The starting design was a 63-residue helical minibinder directed at alpha-ribazole phosphatase from Saccharophagus degradans. No experimental measurements were used: all structures and binding effects here are computational predictions.

Target sequence, possibly one domain of the enzyme: MLYFIRHTQIKLTEGTCYGRLDIPLAGSYFEERALVKARLARLLGDTPAEQIEFHTSPLGRCEALAQYLAVGEAISADDRLLEMNFGDWEGKSWAEIPVAEVDAWAKDTAHYVVPNGESYRDVESRCANFLLELASDKTHVIVTHAGVIKACIKLIKKQSLKQVLKMHIGFGEIISL

Starting binder: MSPLSKEAVKEAKEYLRTVFEDPESYANSLKILDRVFKEDPNLTAEEALKKFRARWARETVQG

In silico complex, binder last:
């Protein structure tokens, strides 16, 4: 079983582009993490702890939640679980980014490489590598970002990019695959 | 809807057709644009497209 978990709400000025920026958690974190833990416990049921492996994006918003959920068990931080690198766009308002660049990205989201960043195909490639290395006889709990979860759904369920990009994945949502 | 609002909606839709050439992608873009105009019906096309880009990015790729 694979359980993908999006980090909880963040403290962010609305309309800011981010991916690799280490954005702090919102004040609702303590309430949200408790709800995630309760839902994860129901999904895991009686699964023995030695059968469960915890993986996280190394960004603080993911790592904090993973540490809380693992309850002292070992956690693997993995750079392949980082959100899309938005490069030169990071920290800018979407309104400040050149219209031509945003529209080129929207026109070909798969292959457009953000300046000093990555394309969505780059995200898919590192996610595919990560999935191939997972032990098939274990349950994996993976705390990461919406863009990564969509890439993993695309790869596992063999869906099109257009199908996954329009999915909504809420903060603290658990996707069972 | 006023004639000016109808003109803004038409202009914004025509522009998004040039960005989203794939029919499914264009249809999805129109759903987002409709929400932008529903929240603020008196936007110009330019204002609506600016709000559209931020919302589209949030809903599609950025978590």
């Amino acid at each position: 079983m694979l359980y993908f978990i999006r980090h909880t709400q963040i403290k962010l000025t609305e309309g800011t582009c981010y991916g690799r920026l280490d954005i702090p958690l919102a004040g609702s974190y303590f309430e949200e993490r408790a709800l995630v833990k309760a839902r994860l416990a129901r999904l895991l049921g009686d699964t023995p702890a030695e059968q469960i492996e915890f993986h996280t994006s190394p960004l603080g918003r993911c790592e904090a939640l993973a540490q809380y959920l693992a309850v002292g068990e070992a956690i693997s931080a993995d750079d392949r679980l980082l959100e899309m690198n938005f490069g030169d766009w990071e920290g800018k308002s979407w309104a400040e980014i050149p219209v031509a660049e945003v529209d080129a990205w929207a026109k070909d989201t798969a292959h457009y490489v953000v300046p000093n960043g990555e394309s969505y195909r780059d995200v898919e490639s590192r996610c595919a590598n990560f999935l191939l290395e997972l032990a098939s006889d274990k349950t994996h709990v993976i705390v990461t970002h919406a863009g990564v979860i969509k890439a993993c759904i695309k790869l596992i369920k063999k869906q099109s990019l257009k199908q996954v990009l329009k999915m909504h994945i809420g903060f603290g949502e658990i996707i069972s695959l | 809807m006023s004639p000016l609002s109808k003109e803004a909606v038409k202009e914004a839709k025509e522009y998004l057709r040039t960005v989203f050439e794939d029919p499914e992608s264009y249809a999805n873009s129109l759903k987002i644009l409709d929400r932008v105009f529903k929240e603020d019906p008196n936007l110009t096309a330019e204002e609506a497209l600016k709000k559209f880009r931020a919302r589209w990015a949030r809903e599609t790729v950025q978590g």

The binder's first helix and the following loop lay against target D103, A106 and K107, while its acidic D22 and E24 paired with target K162 and K166. Its third helix ran across target W94, V99, V102 and W105, and its tail reached target R6, C17 and Y18. Each round tested a mutation on the current lead, initially this design.

## Round 1: A54S

A54S added a hydroxyl to a third-helix alanine that rested on target W94. Predicted binding was essentially unchanged. Serine kept the contact, probably because it is nearly as small, and the binder's terminal G63 exchanged a hydrogen bond to target R6 for one to target I169. The mutation was not kept.

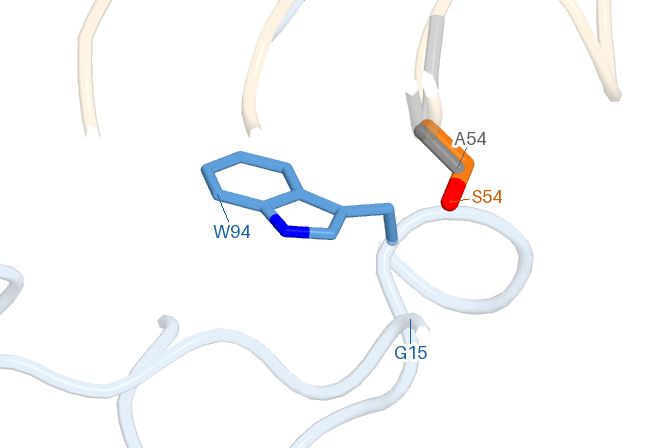
A54S beside target G15 and W94, with the old side chain in gray, the new one in orange and target residues in blue. In every panel, a dashed line is a polar contact in that particular model; only those that persist from model to model count as bonds in the text.

## Round 2: E24Q

In the second helix, E24Q neutralized a glutamate that formed a salt bridge with target K166. The variant was predicted to bind more weakly and was set aside. Glutamine only grazed the lysine, and binder Q62 lost its hydrogen bond to target W94. Removing negative charge beside a lysine-bearing surface was a plausible cause.

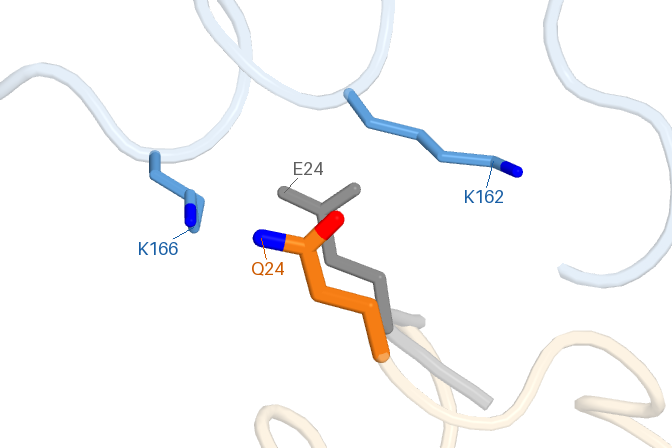
E24Q with target K162 and K166.

## Round 3: Q62M

The tail residue Q62 lay against target C17, Y18 and W94, hydrogen bonding to W94 and the Y18 backbone. With Q62M, the binder was predicted to bind about as tightly as before, so glutamine stayed. Methionine gave up those bonds but added packing on target F86 and a backbone hydrogen bond to target R6. The gains may have offset the losses.

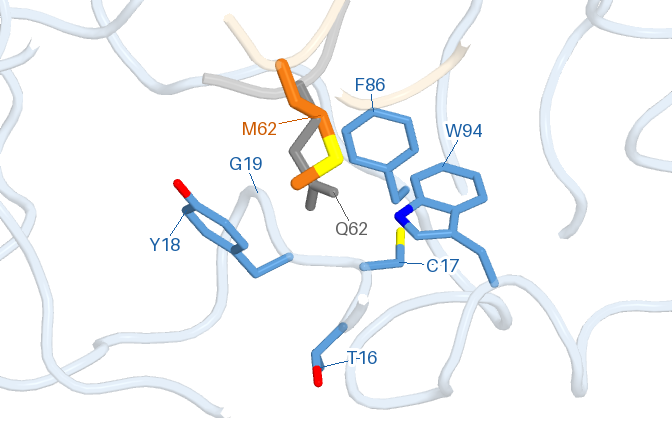
Q62M among target T16, C17, Y18, G19, F86 and W94.

## Round 4: E59K

E59K reversed the charge of a third-helix residue whose backbone hydrogen bonded to target K150. Predicted affinity hardly moved, and the current lead stood. The lysine only brushed target K150 and L165; nearby, binder T60 gained contact with target W105 while binder A54 and Q62 lost contacts. Charge seemed to matter little here, perhaps because the original bond used the backbone.

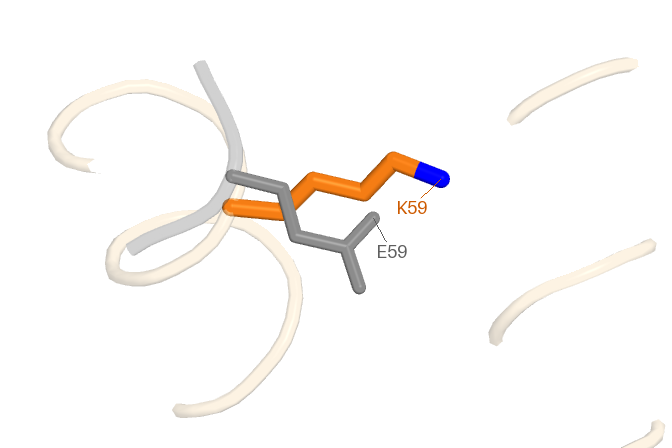
E59K, with no target residue close enough to be drawn.

## Round 5: N28D

N28D placed an acid in the second helix, where asparagine had only skimmed target K166. The prediction was for similar binding, and the mutation was dropped. Aspartate did form a salt bridge with K166, but an exposed ion pair may barely repay the cost of displacing water.

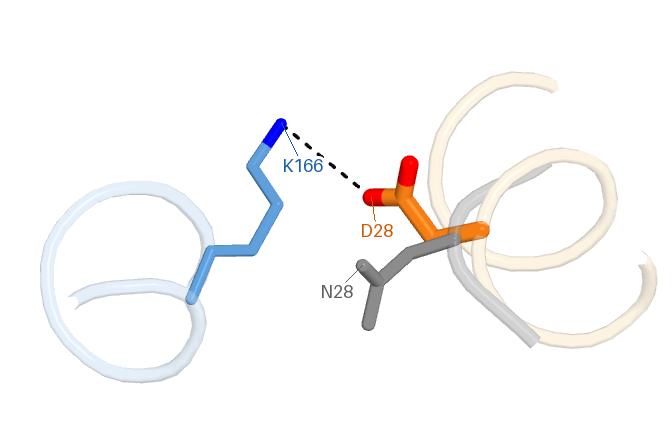
N28D next to target K166.

## Round 6: F20P

F20, in the loop after the first helix, packed against target A106. Replacing it with proline gave a design predicted to bind far more weakly, and it was discarded. F20P had no reliable bound pose. Proline removes the aromatic ring and restricts the backbone, and either could have unsettled the loop.

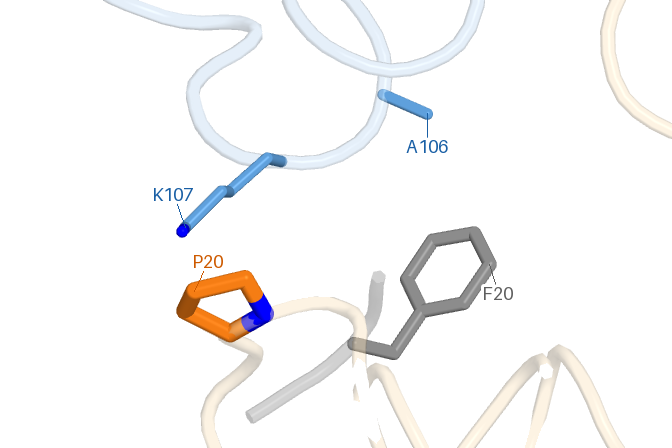
F20P laid onto the earlier design's pose, with target A106 and K107.

## Round 7: E24D

E24D shortened the acid that paired with target K166. This variant was predicted to bind about as well as the current lead, which was retained. Aspartate made no lasting target contact, although binder N28 now leaned on K166. Together with E24Q, this suggested that negative charge in the area mattered more than that particular salt bridge.

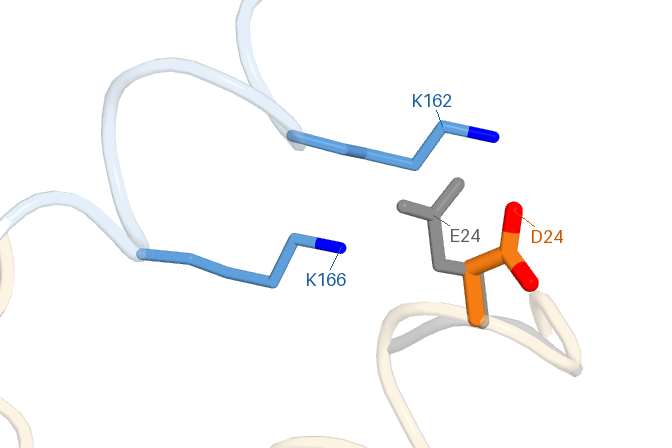
E24D with target K162 and K166.

## Round 8: F20V

F20V put a small, branched hydrophobic side chain in place of the ring on target A106. Much weaker binding was predicted, so phenylalanine remained. The complex could not be modelled with confidence. Hydrophobicity alone was evidently insufficient, and the ring's size or shape was probably needed.

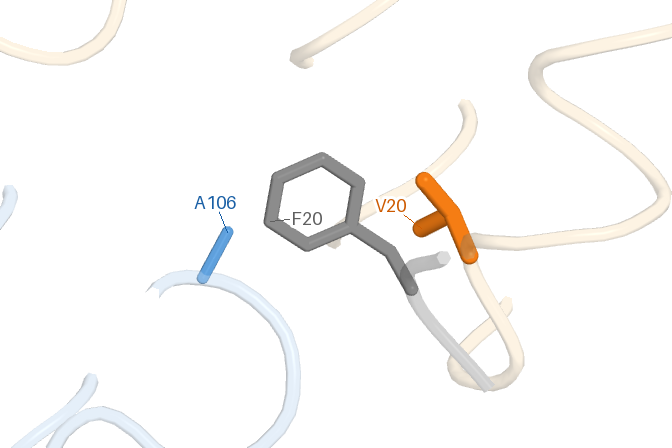
F20V near target A106.

## Round 9: F20Y

F20Y added a hydroxyl to the same ring against target A106. The variant was predicted to bind more weakly and was not adopted. Tyrosine preserved the contact and cost less than proline or valine, consistent with a need for an aromatic ring. The contacts did not explain the remaining loss, though the hydroxyl may have suited a nonpolar spot poorly.

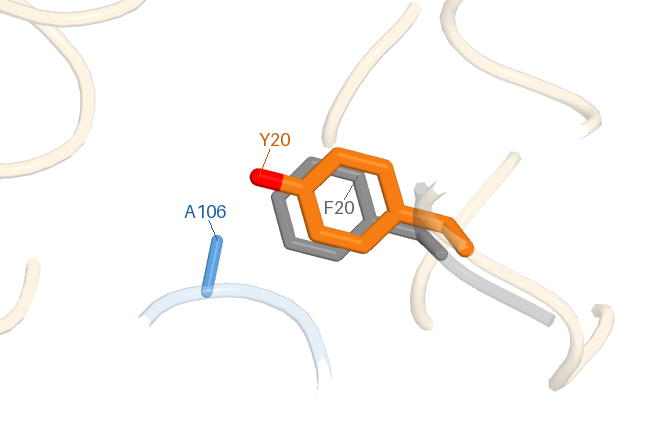
F20Y near target A106.

## Round 10: V19K

At the end of the first helix, V19 packed against target D103, and V19K placed a positive charge there. The binder was predicted to bind much more weakly, and valine was kept. No dependable pose emerged. Despite the neighboring acid, a long lysine may have fitted badly where compact valine had sat.

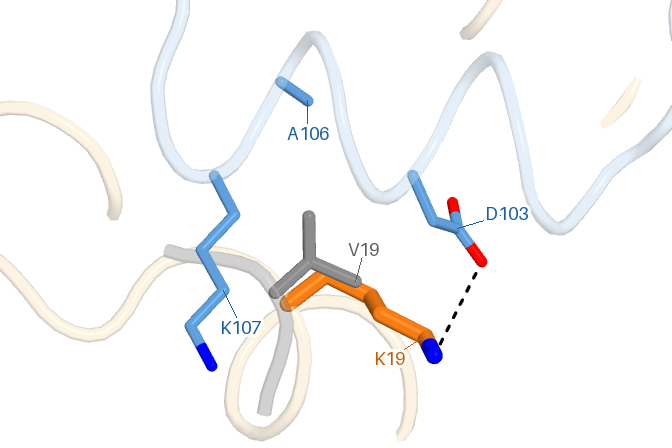
V19K with target D103, A106 and K107.

## Round 11: R53D

R53 in the third helix lay across target V99 and V102 and formed a salt bridge with target D103. R53D made it short and acidic. Predicted binding weakened sharply, and the variant was rejected. Its placement on the target was uncertain, but aspartate would presumably lose the packing and repel D103.

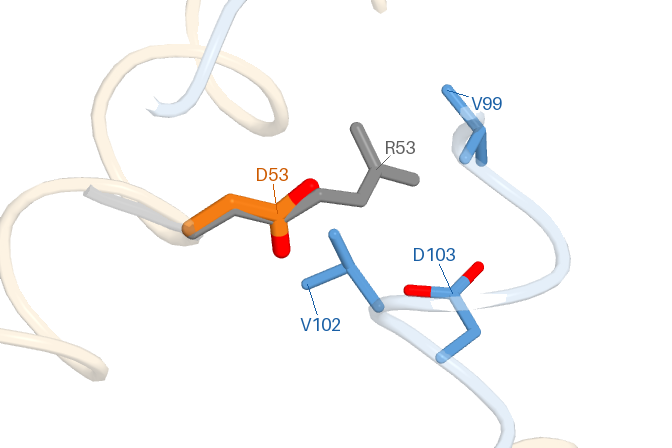
R53D laid onto the earlier design's pose, with target V99, V102 and D103.

## Round 12: S25T

S25T added a methyl group to a second-helix serine at the fringe of target K162. No real difference in binding was predicted, and serine stayed. Threonine made the same glancing contact, probably because it reaches little farther.

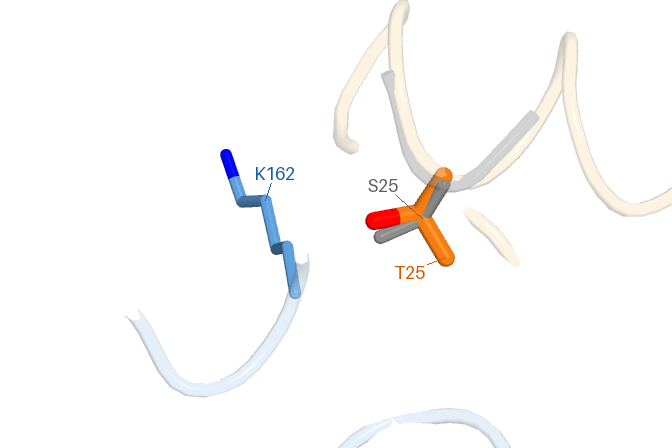
S25T near target K162.

## Round 13: R53E

R53E substituted glutamate for the arginine that touched target V99, V102 and D103. It was predicted to bind far more weakly, leaving the current lead in place. Again there was no trustworthy pose. The longer acid offered no rescue, which pointed to negative charge beside D103, the loss of arginine's reach, or both.

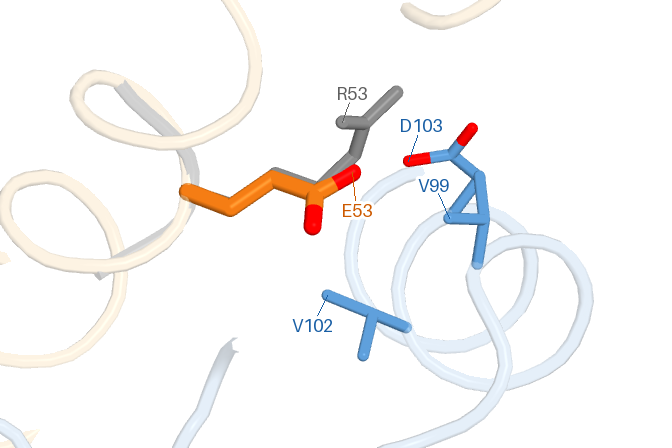
R53E laid onto the earlier design's pose, with target V99, V102 and D103.

## Round 14: V19F

V19F enlarged the valine against target D103 into an aromatic residue. The result was a design predicted to bind much more weakly, and it was abandoned. No convincing pose was found. Since charged lysine and nonpolar phenylalanine fared alike, limited room was the simplest inference.

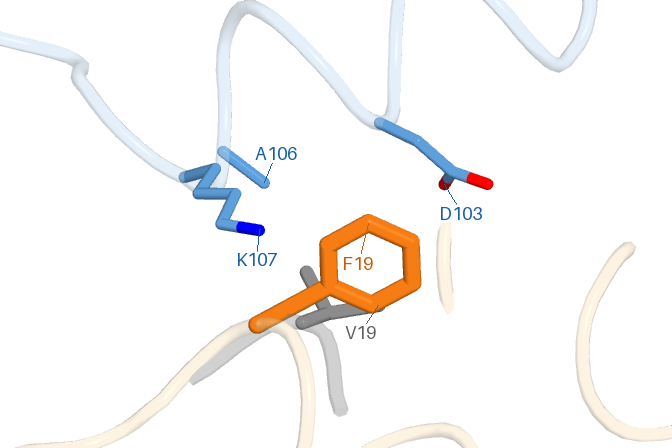
V19F with target D103, A106 and K107.

## Round 15: Y15R

Y15 in the first helix both packed on and hydrogen bonded to target D103. With Y15R, the binder was predicted to bind more weakly, so tyrosine was retained. Arginine found no stable target contact, although binder V19 gained one with target A106. The rigid ring had probably positioned its hydroxyl in a way that flexible arginine could not copy.

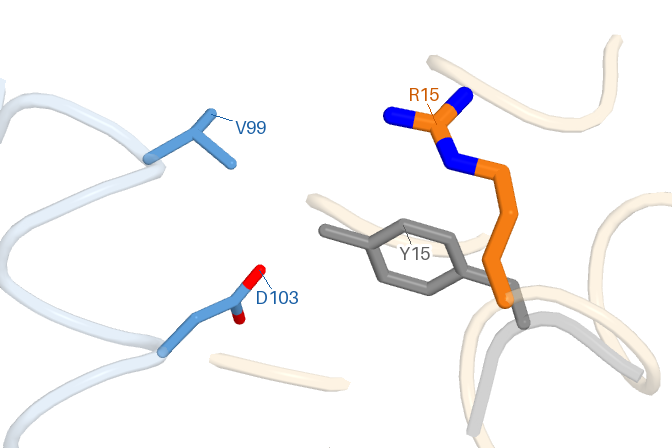
Y15R with target V99 and D103.

## Round 16: S25M

S25M put a long, nonpolar side chain where serine had scarcely reached target K162. This design was predicted to bind more tightly and became the current lead. Methionine packed on K162, binder E24 gained a salt bridge to that lysine, and binder N28 settled against target K166. Lysine has a hydrocarbon stem beneath its charge, and methionine probably had the length to cover it where threonine had not.

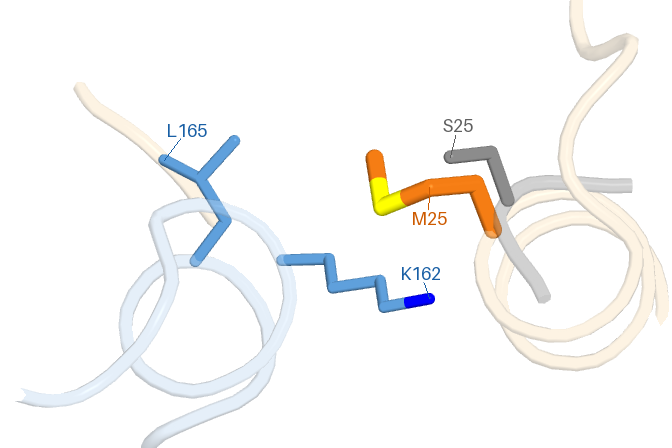
S25M with target K162 and L165.

## Round 17: R55Q

On the S25M background, R55Q neutralized a third-helix arginine with no persistent target contact. Predicted binding stayed level, and the mutation was not carried forward. Glutamine also stayed clear of the target, as would be expected outside the interface.

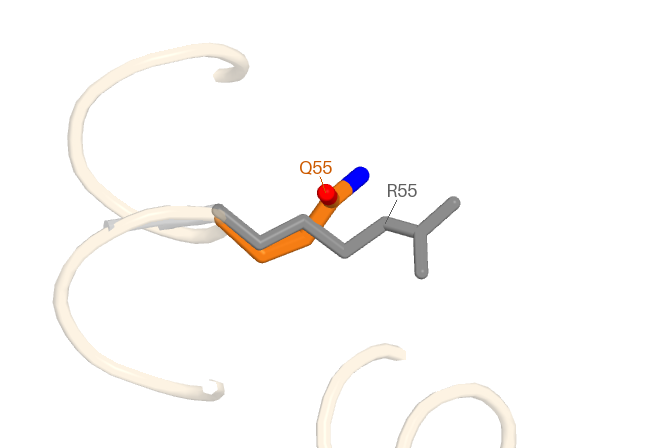
R55Q, with no target residue close enough to be drawn.

## Round 18: W56Y

W56Y exchanged one aromatic for another in the third helix, where tryptophan packed on target W105 and A106. Tighter binding was predicted, and the variant became the current lead, carrying S25M with it. Tyrosine kept that packing and hydrogen bonded to target T109. Binder V61 also reached target M84, and binder G63 made a backbone hydrogen bond with target A146. The smaller ring may have let the helix and tail seat more closely.

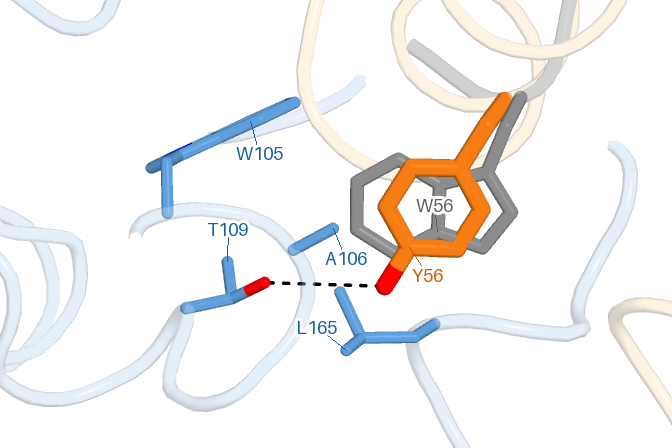
W56Y with target W105, A106, T109 and L165.

## Round 19: N28F

N28F introduced an aromatic ring at the second-helix asparagine, which by now packed on target K166. The binder was predicted to bind more tightly, and the mutation joined S25M and W56Y. Phenylalanine touched the same lysine, so contacts alone did not explain the gain. Its broad face may have covered the lysine's stem better or attracted its charge through a cation–π interaction.

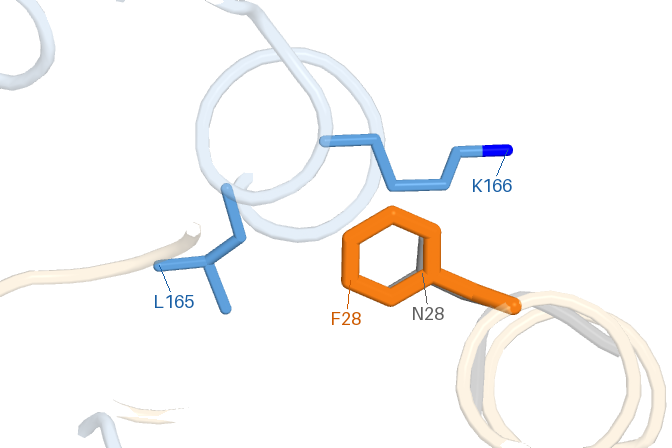
N28F with target L165 and K166.

## The resulting design

The best design combined S25M, W56Y and N28F and was predicted to bind far more tightly than the starting binder.

Final sequence: MSPLSKEAVKEAKEYLRTVFEDPEMYAFSLKILDRVFKEDPNLTAEEALKKFRARYARETVQG

Its confidently modelled interface included a salt bridge from binder R58 to target E14. The hydrogen bond between binder Y56 and target T109 was absent, making it an uncertain explanation for that mutation's benefit.

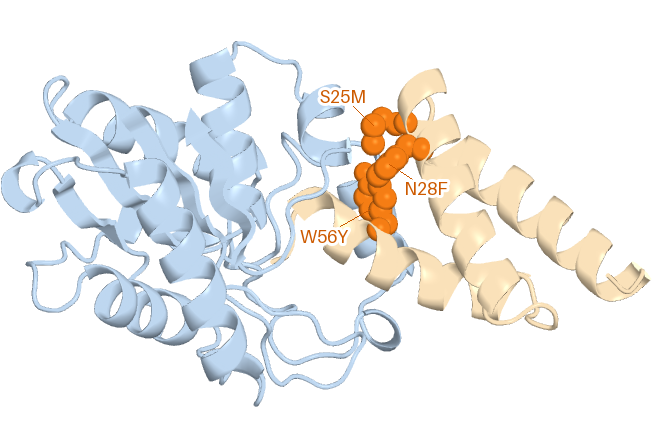
The final complex, with the target in pale blue, the binder in pale orange and side chains that differ from the start as orange spheres.

## What the predictions favored

Around target V99, V102, D103 and A106, the predictions favored keeping the binder's original chemistry: Y15 for its ring and hydroxyl, compact V19, aromatic F20 and long, positive R53. They argued against arginine at 15, larger residues at 19, proline, valine or even tyrosine at 20, and acids at 53.

At target K162 and K166, they favored negative charge alongside nonpolar cover: an acid at binder position 24, methionine at 25 and phenylalanine at 28. Neutralizing position 24 was unfavorable, while threonine at 25 or another acid at 28 brought no predicted gain.

Against target W105 and A106, tyrosine was preferred to tryptophan at binder position 56. Positions 54, 55, 59 and 62 tolerated the substitutions tried. Overall, the predictions favored preserving the close fit around target D103 and A106, setting a smaller aromatic against target W105, and extending hydrophobic side chains over target K162 and K166.